Nanobody substitutions against human MAGUK p55 subfamily member 5

The target is the PDZ domain of human MAGUK p55 subfamily member 5, a cell polarity scaffold also called PALS1. The site spans a strand, a neighbouring helix and the surrounding loops.

Target sequence: GPLGSGETVKIVRIEKARDIPLGATVRNEMDSVIISRIVKGGAAEKSGLLHEGDEVLEINGIEIRGKDVNEVFDLLSDMHGTLTFVLIPS

Starting nanobody: EVQLQASGGGLVQAGGSLRLSCAASGRTDSIVISAWFRQAPGKEREFVTAIRGSGGRTSYTDSVKGRFTISRDNAKNTVYLEMNSLKPEDTAVYYCATSDEIDFSDVEKERVYNYWGQGTQVTVSS

Structure prediction before any mutation:
């Protein structure tokens, strides 16, 4: 899986309130979901833990690689509280 | 590099209908979300509606629900806004916008959209 040997991963935890946007945009690059921008005013900016170019492998134990970004958006739209990201740093 | 051309605006009496079009050209296969915003004289530009994903999931600002419908024709790379039961307060320049990126939780913010059309004027008279 995406956590196989030879990959360096970073695990971060970001608190997201139901009415505060995460504020990180993503795009697909082949099978990967890549953070492309950190938007002002969101949980991502306040945390300082997500960066342009990071690949998102998992969120709260759910595999993200291979998913379309709209599918990822739908998955996360109902989430709040602690979001645990597993990333490949850029 | 996506270019957007909005059209279909005009003058219409209250209660009337208009259909706006937003034609996209360039790298259109990368578009993941499309939206309409509007700006009335003296007001900030505001979110109206968006359509996203392969299933065409939509969202609408409350003031247009039941009256406006966003749709798209992927073969023509065109997004539409059908506006019915128009009111004088709908008078605005309407802008289409798209992005090849999506914010995890906030499709209503302007800064999420990377590409913008020049706008089309809608004027609703009483």
């Amino acid at each position: 899986g995406p956590l196989g040997s030879g990959e360096t991963v970073k695990i971060v935890r970001i608190e997201k309130a139901r009415d505060i946007p995460l504020g990180a945009t993503v795009r697909n690059e082949m099978d990967s979901v890549i953070i492309s921008r950190i938007v002002k005013g969101g949980a991502a900016e306040k945390s300082g833990l997500l960066h342009e170019g990071d690949e998102v492998l998992e969120i709260n134990g759910i595999e993200i690689r291979g998913k379309d970004v709209n599918e990822v958006f739908d998955l996360l739209s109902d989430m709040h509280g602690t979001l645990t990201f597993v990333l490949i740093p850029s | 590099e996506v270019q957007l051309q909005a059209s279909g605006g005009g003058l219409v009496q209250a209660g009337g209908s208009l259909r706006l079009s937003c034609a996209a050209s360039g790298r259109t296969d990368s578009i993941v979300i499309s939206a309409w915003f509007r700006q009335a004289p003296g007001k900030e530009r505001e979110f109206v509606t968006a359509i996203r994903g392969s299933g065409g999931r939509t969202s609408y600002t409350d003031s247009v629900k039941g009256r406006f419908t966003i749709s798209r024709d992927n073969a023509k790379n065109t997004v539409y806004l059908e506006m019915n039961s128009l009111k004088p307060e709908d008078t605005a320049v309407y802008y289409c916008a798209t992005s090849d990126e999506i914010d995890f939780s906030d499709v209503e913010k302007e800064r999420v959209y990377n590409y913008w059309g020049q706008g089309t004027q809608v004027t609703v008279s009483s």

All structures and binding outcomes here are computed predictions rather than measurements. Numbering runs sequentially along each chain, not by an antibody scheme, and every substitution is in the binder.

1. D103R reverses a charge in CDR3. The starting nanobody cannot be placed reliably on the target, so Asp103 has no assignable contacts. Where D103R is made, predicted affinity slips. The placement remains uncertain, leaving no structural explanation, and the start remains the running best.

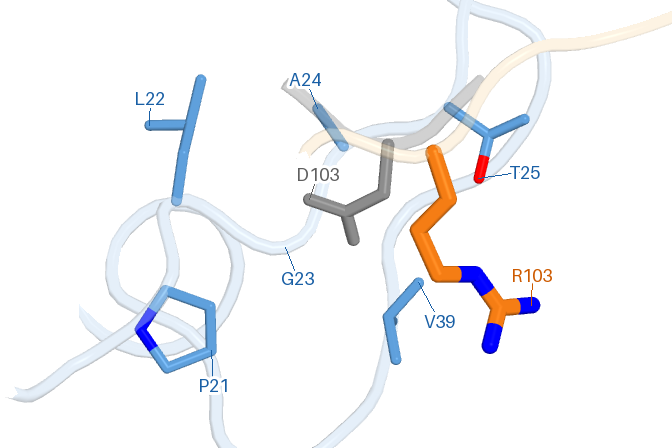
D103R near target Pro21 to Thr25 and Val39, with the old side chain gray, the new one orange and target residues blue. Here and below, any dashes link polar atoms that lie close in one sampled model; the description keeps to bonds found in a majority of the models.

2. V107I enlarges a CDR3 valine whose contacts are likewise unknown. Given V107I, the binder is predicted to bind the target better. A credible pose emerges, with Ile107 against target Phe73, and the extra carbon may help cover that ring. This becomes the running best.

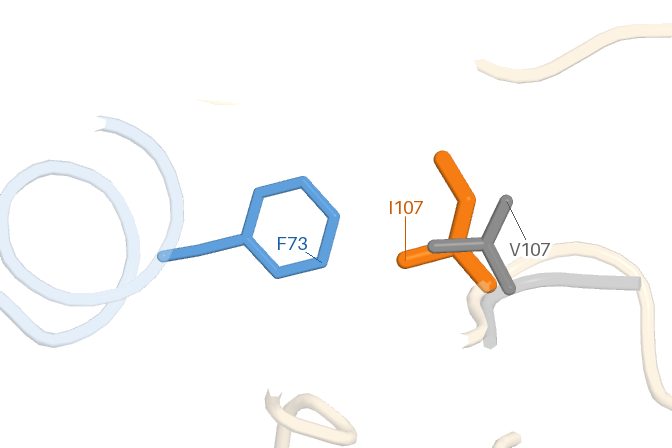
V107I beside target Phe73.

3. R57K+F104L changes CDR2 and CDR3. Arg57 forms a salt bridge with target Asp74, while Phe104 packs against target Leu22, Ala24, Val26, Ile59, Val72 and Leu76 and bonds backbone to backbone with Ala24. Judged against the running best, the pair confers improved predicted binding. Lys57 keeps the bridge, and Leu104 keeps the backbone bond but no longer packs against Ala24 or Ile59. Binder Ser105 gains packing with target Leu22. Leucine may fit more comfortably, though neither substitution is isolated. Both carry forward.

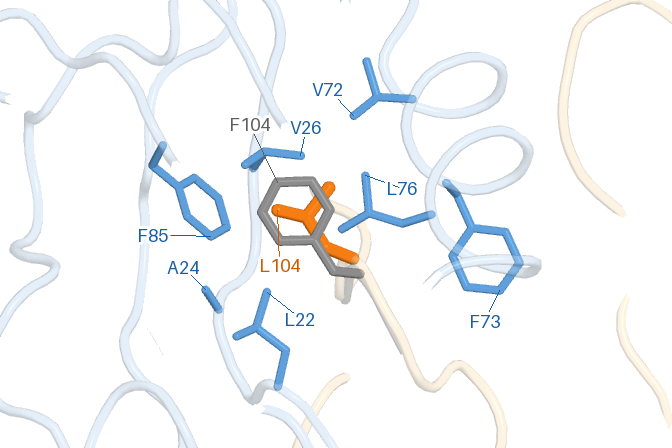
F104L among target Leu22, Ala24, Val26, Val72, Phe73, Leu76 and Phe85.

4. V32I+N114Y enlarges two residues. Val32 in CDR1 rests on target Val69 and hydrogen-bonds through its backbone to Asn70, while Asn114 in CDR3 grazes target Arg37. The result is predicted to be a poorer binder than the running best. Tyr114 packs against Arg37, but Ile32 loses Val69, which may outweigh that gain. Both are dropped.

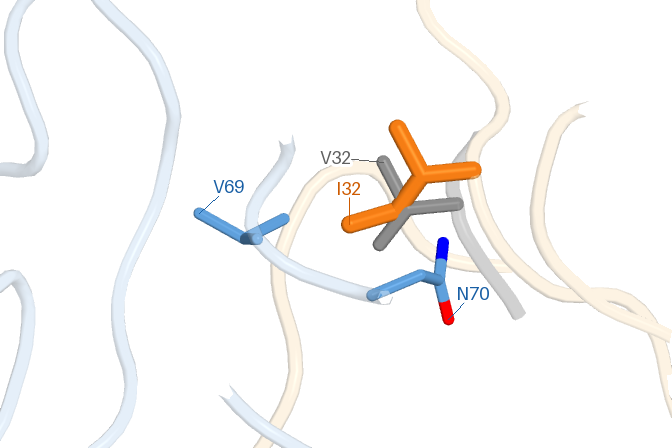
V32I beside target Val69 and Asn70.

5. E101L+D106Y removes two CDR3 acids. Glu101 hydrogen-bonds to target Thr25 and Ser36 and pairs with Arg37, whereas Asp106 only brushes target Pro21 and Phe73. With both substitutions, modelled binding weakens. The pose shifts, putting Leu101 against target Gly23 and Val39 and Tyr106 against target Asp19. Losing the glutamate's polar bonds is a plausible cause, and neither change is kept.

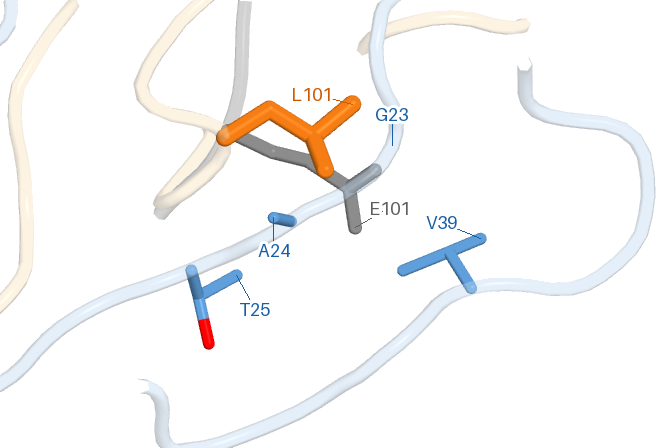
E101L near target Gly23, Ala24, Thr25 and Val39, with the old binder overlaid on the new pose.

6. S105L replaces a CDR3 serine that touches target Leu22 and hydrogen-bonds to its backbone. The model suggests that S105L leaves affinity lower than before. Leu105 reaches target Lys16, Leu22, Leu76 and Leu83, but the hydrogen bond disappears and binder Leu104 loses target Val72. Extra packing apparently cannot replace that polar contact, so serine stays.

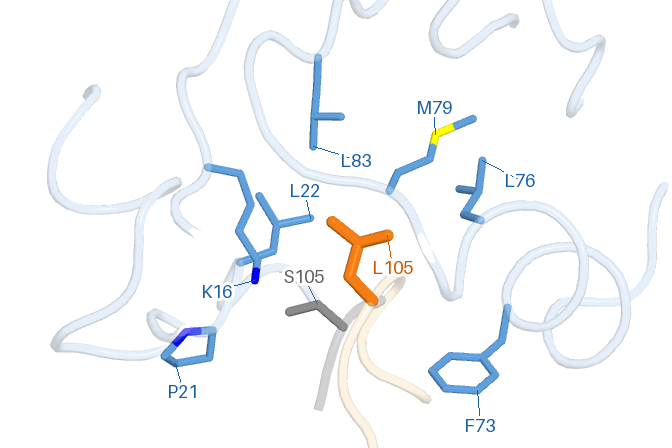
S105L among target Lys16, Pro21, Leu22, Phe73, Leu76, Met79 and Leu83.

7. R52F replaces a CDR2 arginine that hydrogen-bonds to target Asn70, lies against Asn70 and Phe73, and forms a salt bridge with Asp74. Where R52F is made, predicted affinity falls sharply. No reliable pose remains, probably because phenylalanine supplies neither the charge nor the hydrogen bond. Arg52 stays.

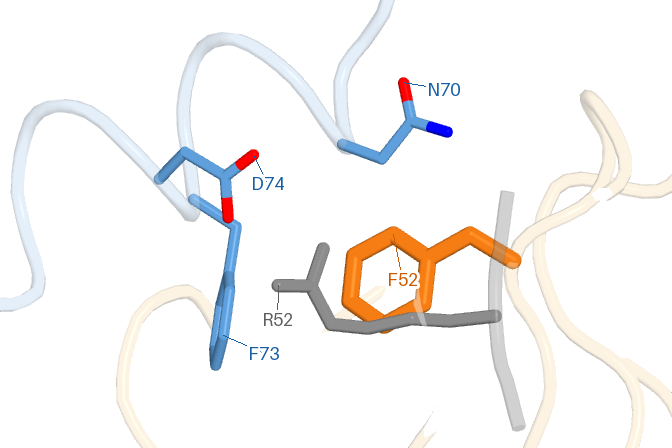
R52F near target Asn70, Phe73 and Asp74.

8. E101M changes only the glutamate that engages target Thr25, Ser36 and Arg37. Given E101M, the binder is predicted to bind worse. Met101 packs against target Val39 instead, and binder Arg52 loses its hydrogen bond to target Asn70. This supports the idea that position 101 needs polar partners, and the substitution is dropped.

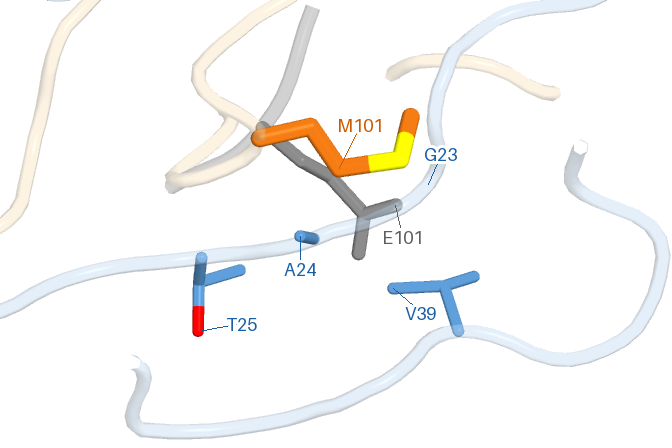
E101M near target Gly23, Ala24, Thr25 and Val39, with the old binder overlaid on the new pose.

9. D100G removes a CDR3 side chain that scarcely reaches target Arg27. Judged against the running best, it confers essentially no change in predicted binding. Gly100 is just as peripheral, and binder Glu101 now packs against target Ser36 instead of hydrogen-bonding to it. Asp100 seems to contribute little, but stays.

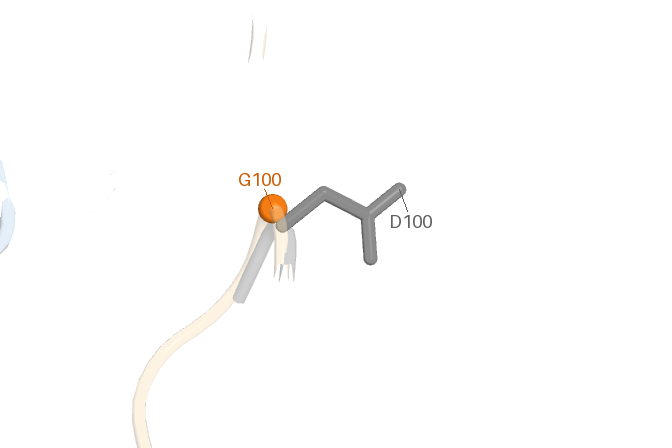
D100G, with no target residue close enough to draw.

10. D106W puts a large ring where aspartate skims target Pro21 and Phe73. This is expected to be a poorer binder than the running best. Trp106 packs against Pro21 and binder Asp103 meets target Gly23, but binder Ser105 loses its packing with target Leu22. The bulk may disturb the loop, and it is not kept.

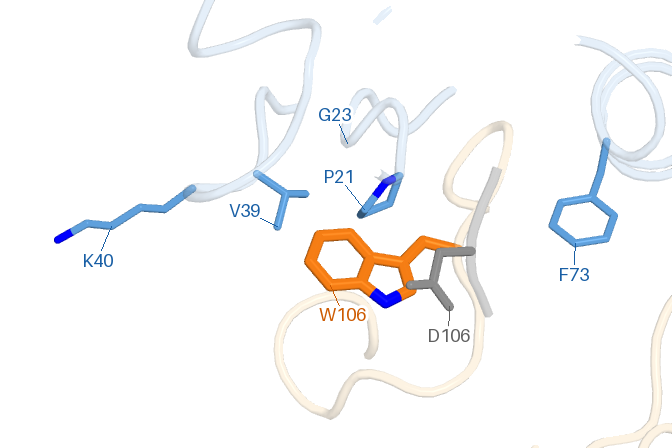
D106W near target Pro21, Gly23, Val39, Lys40 and Phe73.

11. R52K+G53S alters the arginine that engages target Asn70, Phe73 and Asp74, plus a glycine just within reach of Asn70. With this pair, predicted binding weakens greatly. The binder can no longer be placed with confidence. Lysine keeps the charge but lacks arginine's flat, multiply bonding head, which may matter, although Ser53 could share the blame. Both are dropped.

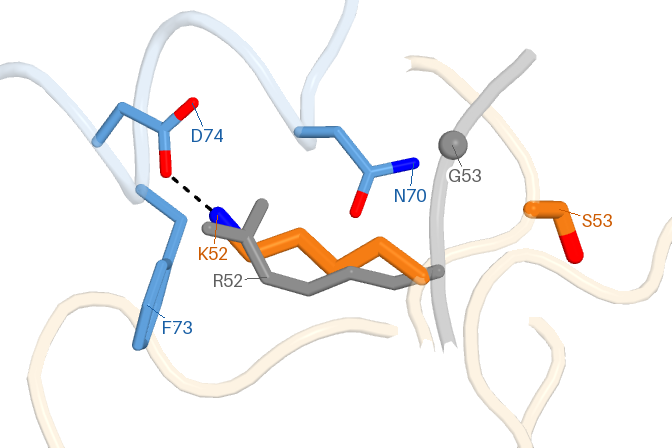
R52K+G53S near target Asn70, Phe73 and Asp74.

12. L104F+I107M changes the leucine that sits among target Leu22, Val26, Val72 and Leu76 and bonds to Ala24, along with the isoleucine on target Phe73. The model suggests that this leaves affinity much lower than before. The packing partners persist, but the backbone bond to Ala24 is lost. Phe104 makes that bond in design 2, so the ring alone is not a sufficient explanation. Neither change is kept.

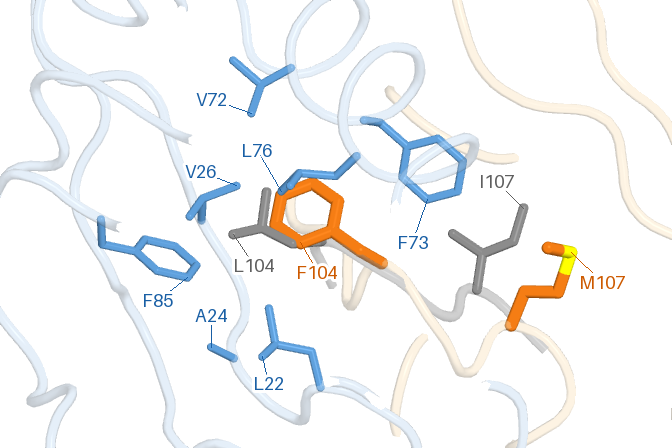
L104F+I107M among target Leu22, Ala24, Val26, Val72, Phe73, Leu76 and Phe85.

13. G53L+D100N changes residues that lightly touch target Asn70 and Arg27, respectively. Where both are made, predicted affinity slips. The new side chains remain marginal, and although binder Ser54 gains packing with Asn70, Arg52 loses its hydrogen bond there. Since position 100 tolerates glycine, Leu53 is the likelier culprit, though this is unproven. Both are dropped.

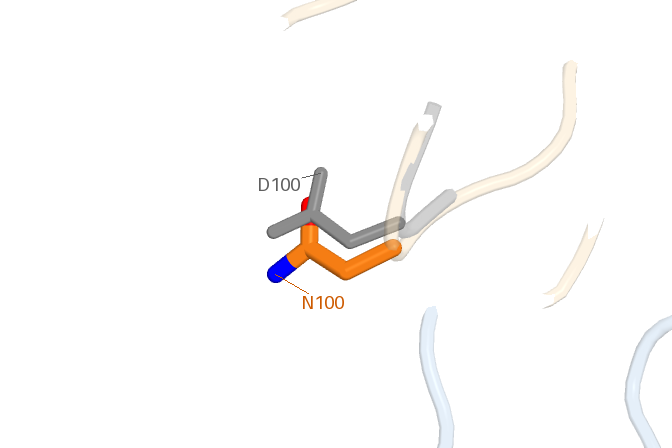
D100N, with no target residue close enough to draw.

14. I102Y+Y113L changes two CDR3 residues. Ile102 bonds backbone to backbone with target Val26 and packs against Val69 and Phe73, while Tyr113 has no consistent target contact. Given this pair, the binder is expected to bind far worse. No dependable pose is found. Tyrosine may be too large between strand and helix, or Tyr113 may support the loop's shape. The pair is discarded.

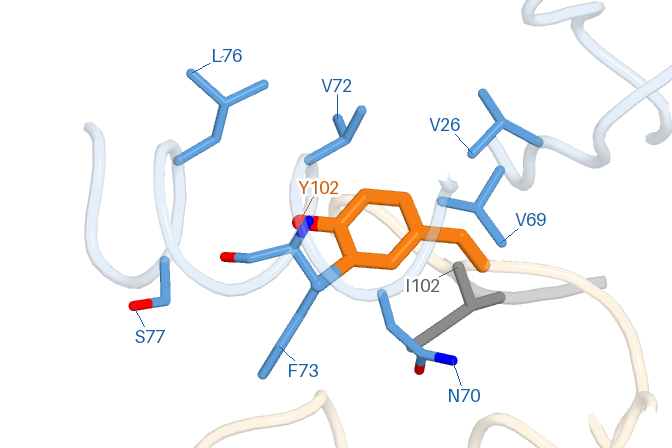
I102Y near target Val26, Val69, Asn70, Val72, Phe73, Leu76 and Ser77.

15. S105D puts an acid in place of the serine bonded to the target's Leu22 backbone. Judged against the running best, it confers greatly improved predicted binding. Asp105 hydrogen-bonds to the backbone of target Leu22 and Gly23 and packs against Pro21 and Leu22. Binder Ile102 gains target Asn70, while Leu104 loses Leu22. The loop's backbone NH groups probably cradle the carboxylate, much as PDZ domains hold a peptide's C-terminus. This becomes the running best.

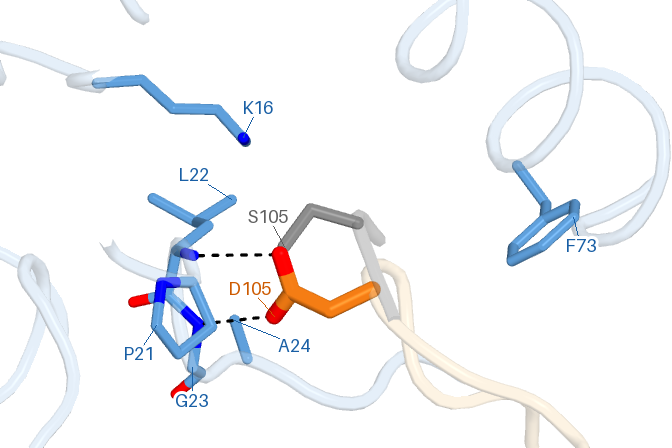
S105D near target Lys16, Pro21, Leu22, Gly23, Ala24 and Phe73.

16. D105N swaps the carboxylate held by target Leu22 and Gly23 for a similarly sized amide. This is predicted to be a far poorer binder than the running best. Asn105 keeps the Leu22 bond and touches target Lys16, but loses Gly23. Binder Ile102 and Leu104 also lose target Asn70 and Phe73, respectively. The loop appears to favor a charged acceptor, so Asp105 stays.

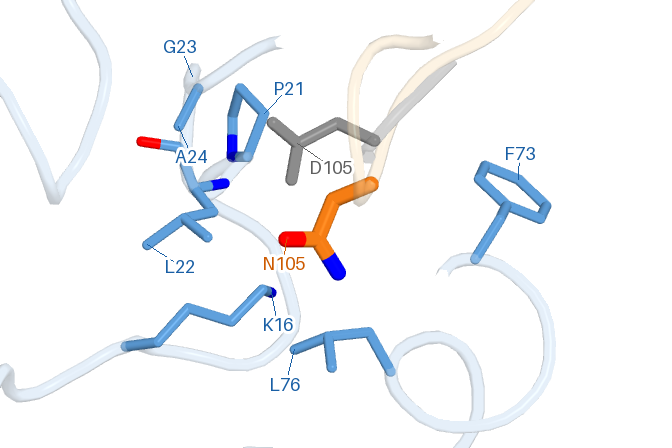
D105N near target Lys16, Pro21, Leu22, Gly23, Ala24, Phe73 and Leu76.

17. L104R charges a position that bonds to the target's Ala24 backbone and now packs against Val26, Val72, Phe73 and Leu76. With L104R, modelled binding weakens severely. The pose changes, and Arg104 touches only target Pro21. The hydrophobic pocket presumably cannot accommodate a buried charge, and leucine stays.

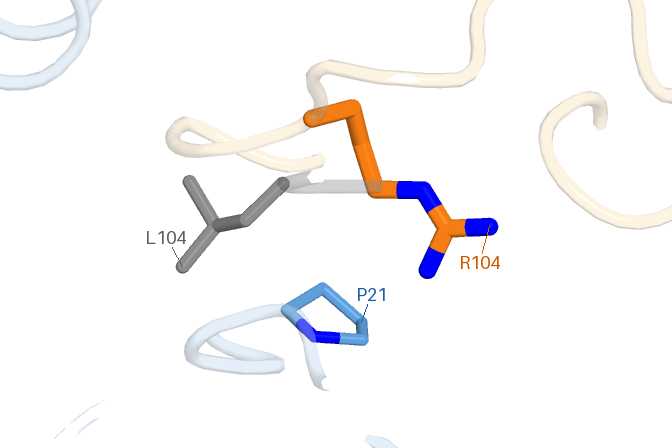
L104R beside target Pro21, with the old binder overlaid on the new pose.

18. V32T adds polarity to the valine that rests on target Val69 and bonds through its backbone to Asn70. The model suggests that V32T leaves affinity about where it was. The similarly shaped Thr32 keeps both contacts and adds a hydrogen bond to Asn70, whose benefit may be offset by stripping water from the hydroxyl. Val32 stays.

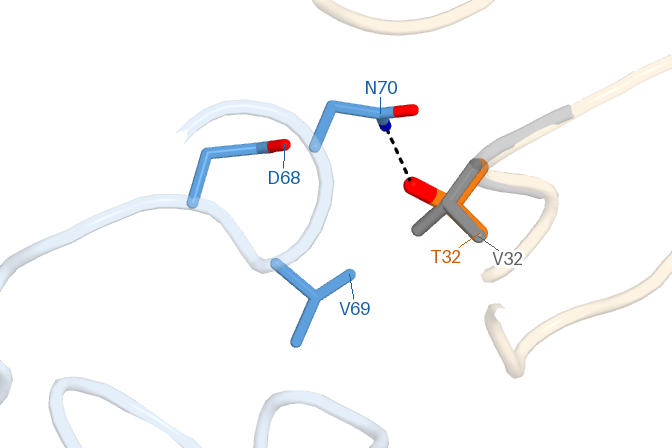
V32T near target Asp68, Val69 and Asn70.

The best overall is design 15, carrying R57K+F104L+S105D+V107I. It has a confidently modelled interface and is predicted to bind far better than the start.

Final sequence: EVQLQASGGGLVQAGGSLRLSCAASGRTDSIVISAWFRQAPGKEREFVTAIRGSGGKTSYTDSVKGRFTISRDNAKNTVYLEMNSLKPEDTAVYYCATSDEIDLDDIEKERVYNYWGQGTQVTVSS

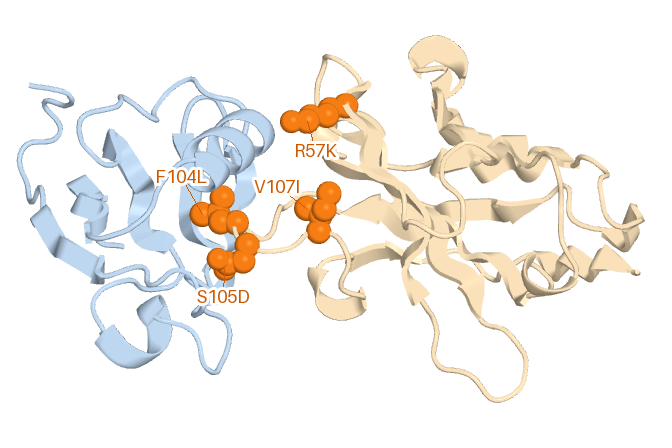
The final complex, with the target pale blue, the binder pale orange and side chains that differ from the start as orange spheres.

For this target, the predictions favor a CDR3 that pairs with the strand, through backbone bonds from binder Ile102 to target Val26 and from Leu104 to Ala24. They favor aliphatic side chains here: leucine at 104 in the hydrophobic pocket, and isoleucine at 102 and 107 against target Phe73. Binder position 105 does best with aspartate facing the target's Leu22 and Gly23 backbone, and 101 with glutamate near target Ser36 and Arg37. Along the helix, the models favor binder Arg52 on target Asn70 and Asp74, a positive residue at 57, and valine or threonine at 32.

They argue against replacing Arg52, neutralizing Asp105, making position 101 hydrophobic, putting a charge at 104 or adding a large ring at 106. Extra packing tends not to pay when it costs an existing hydrogen bond or salt bridge.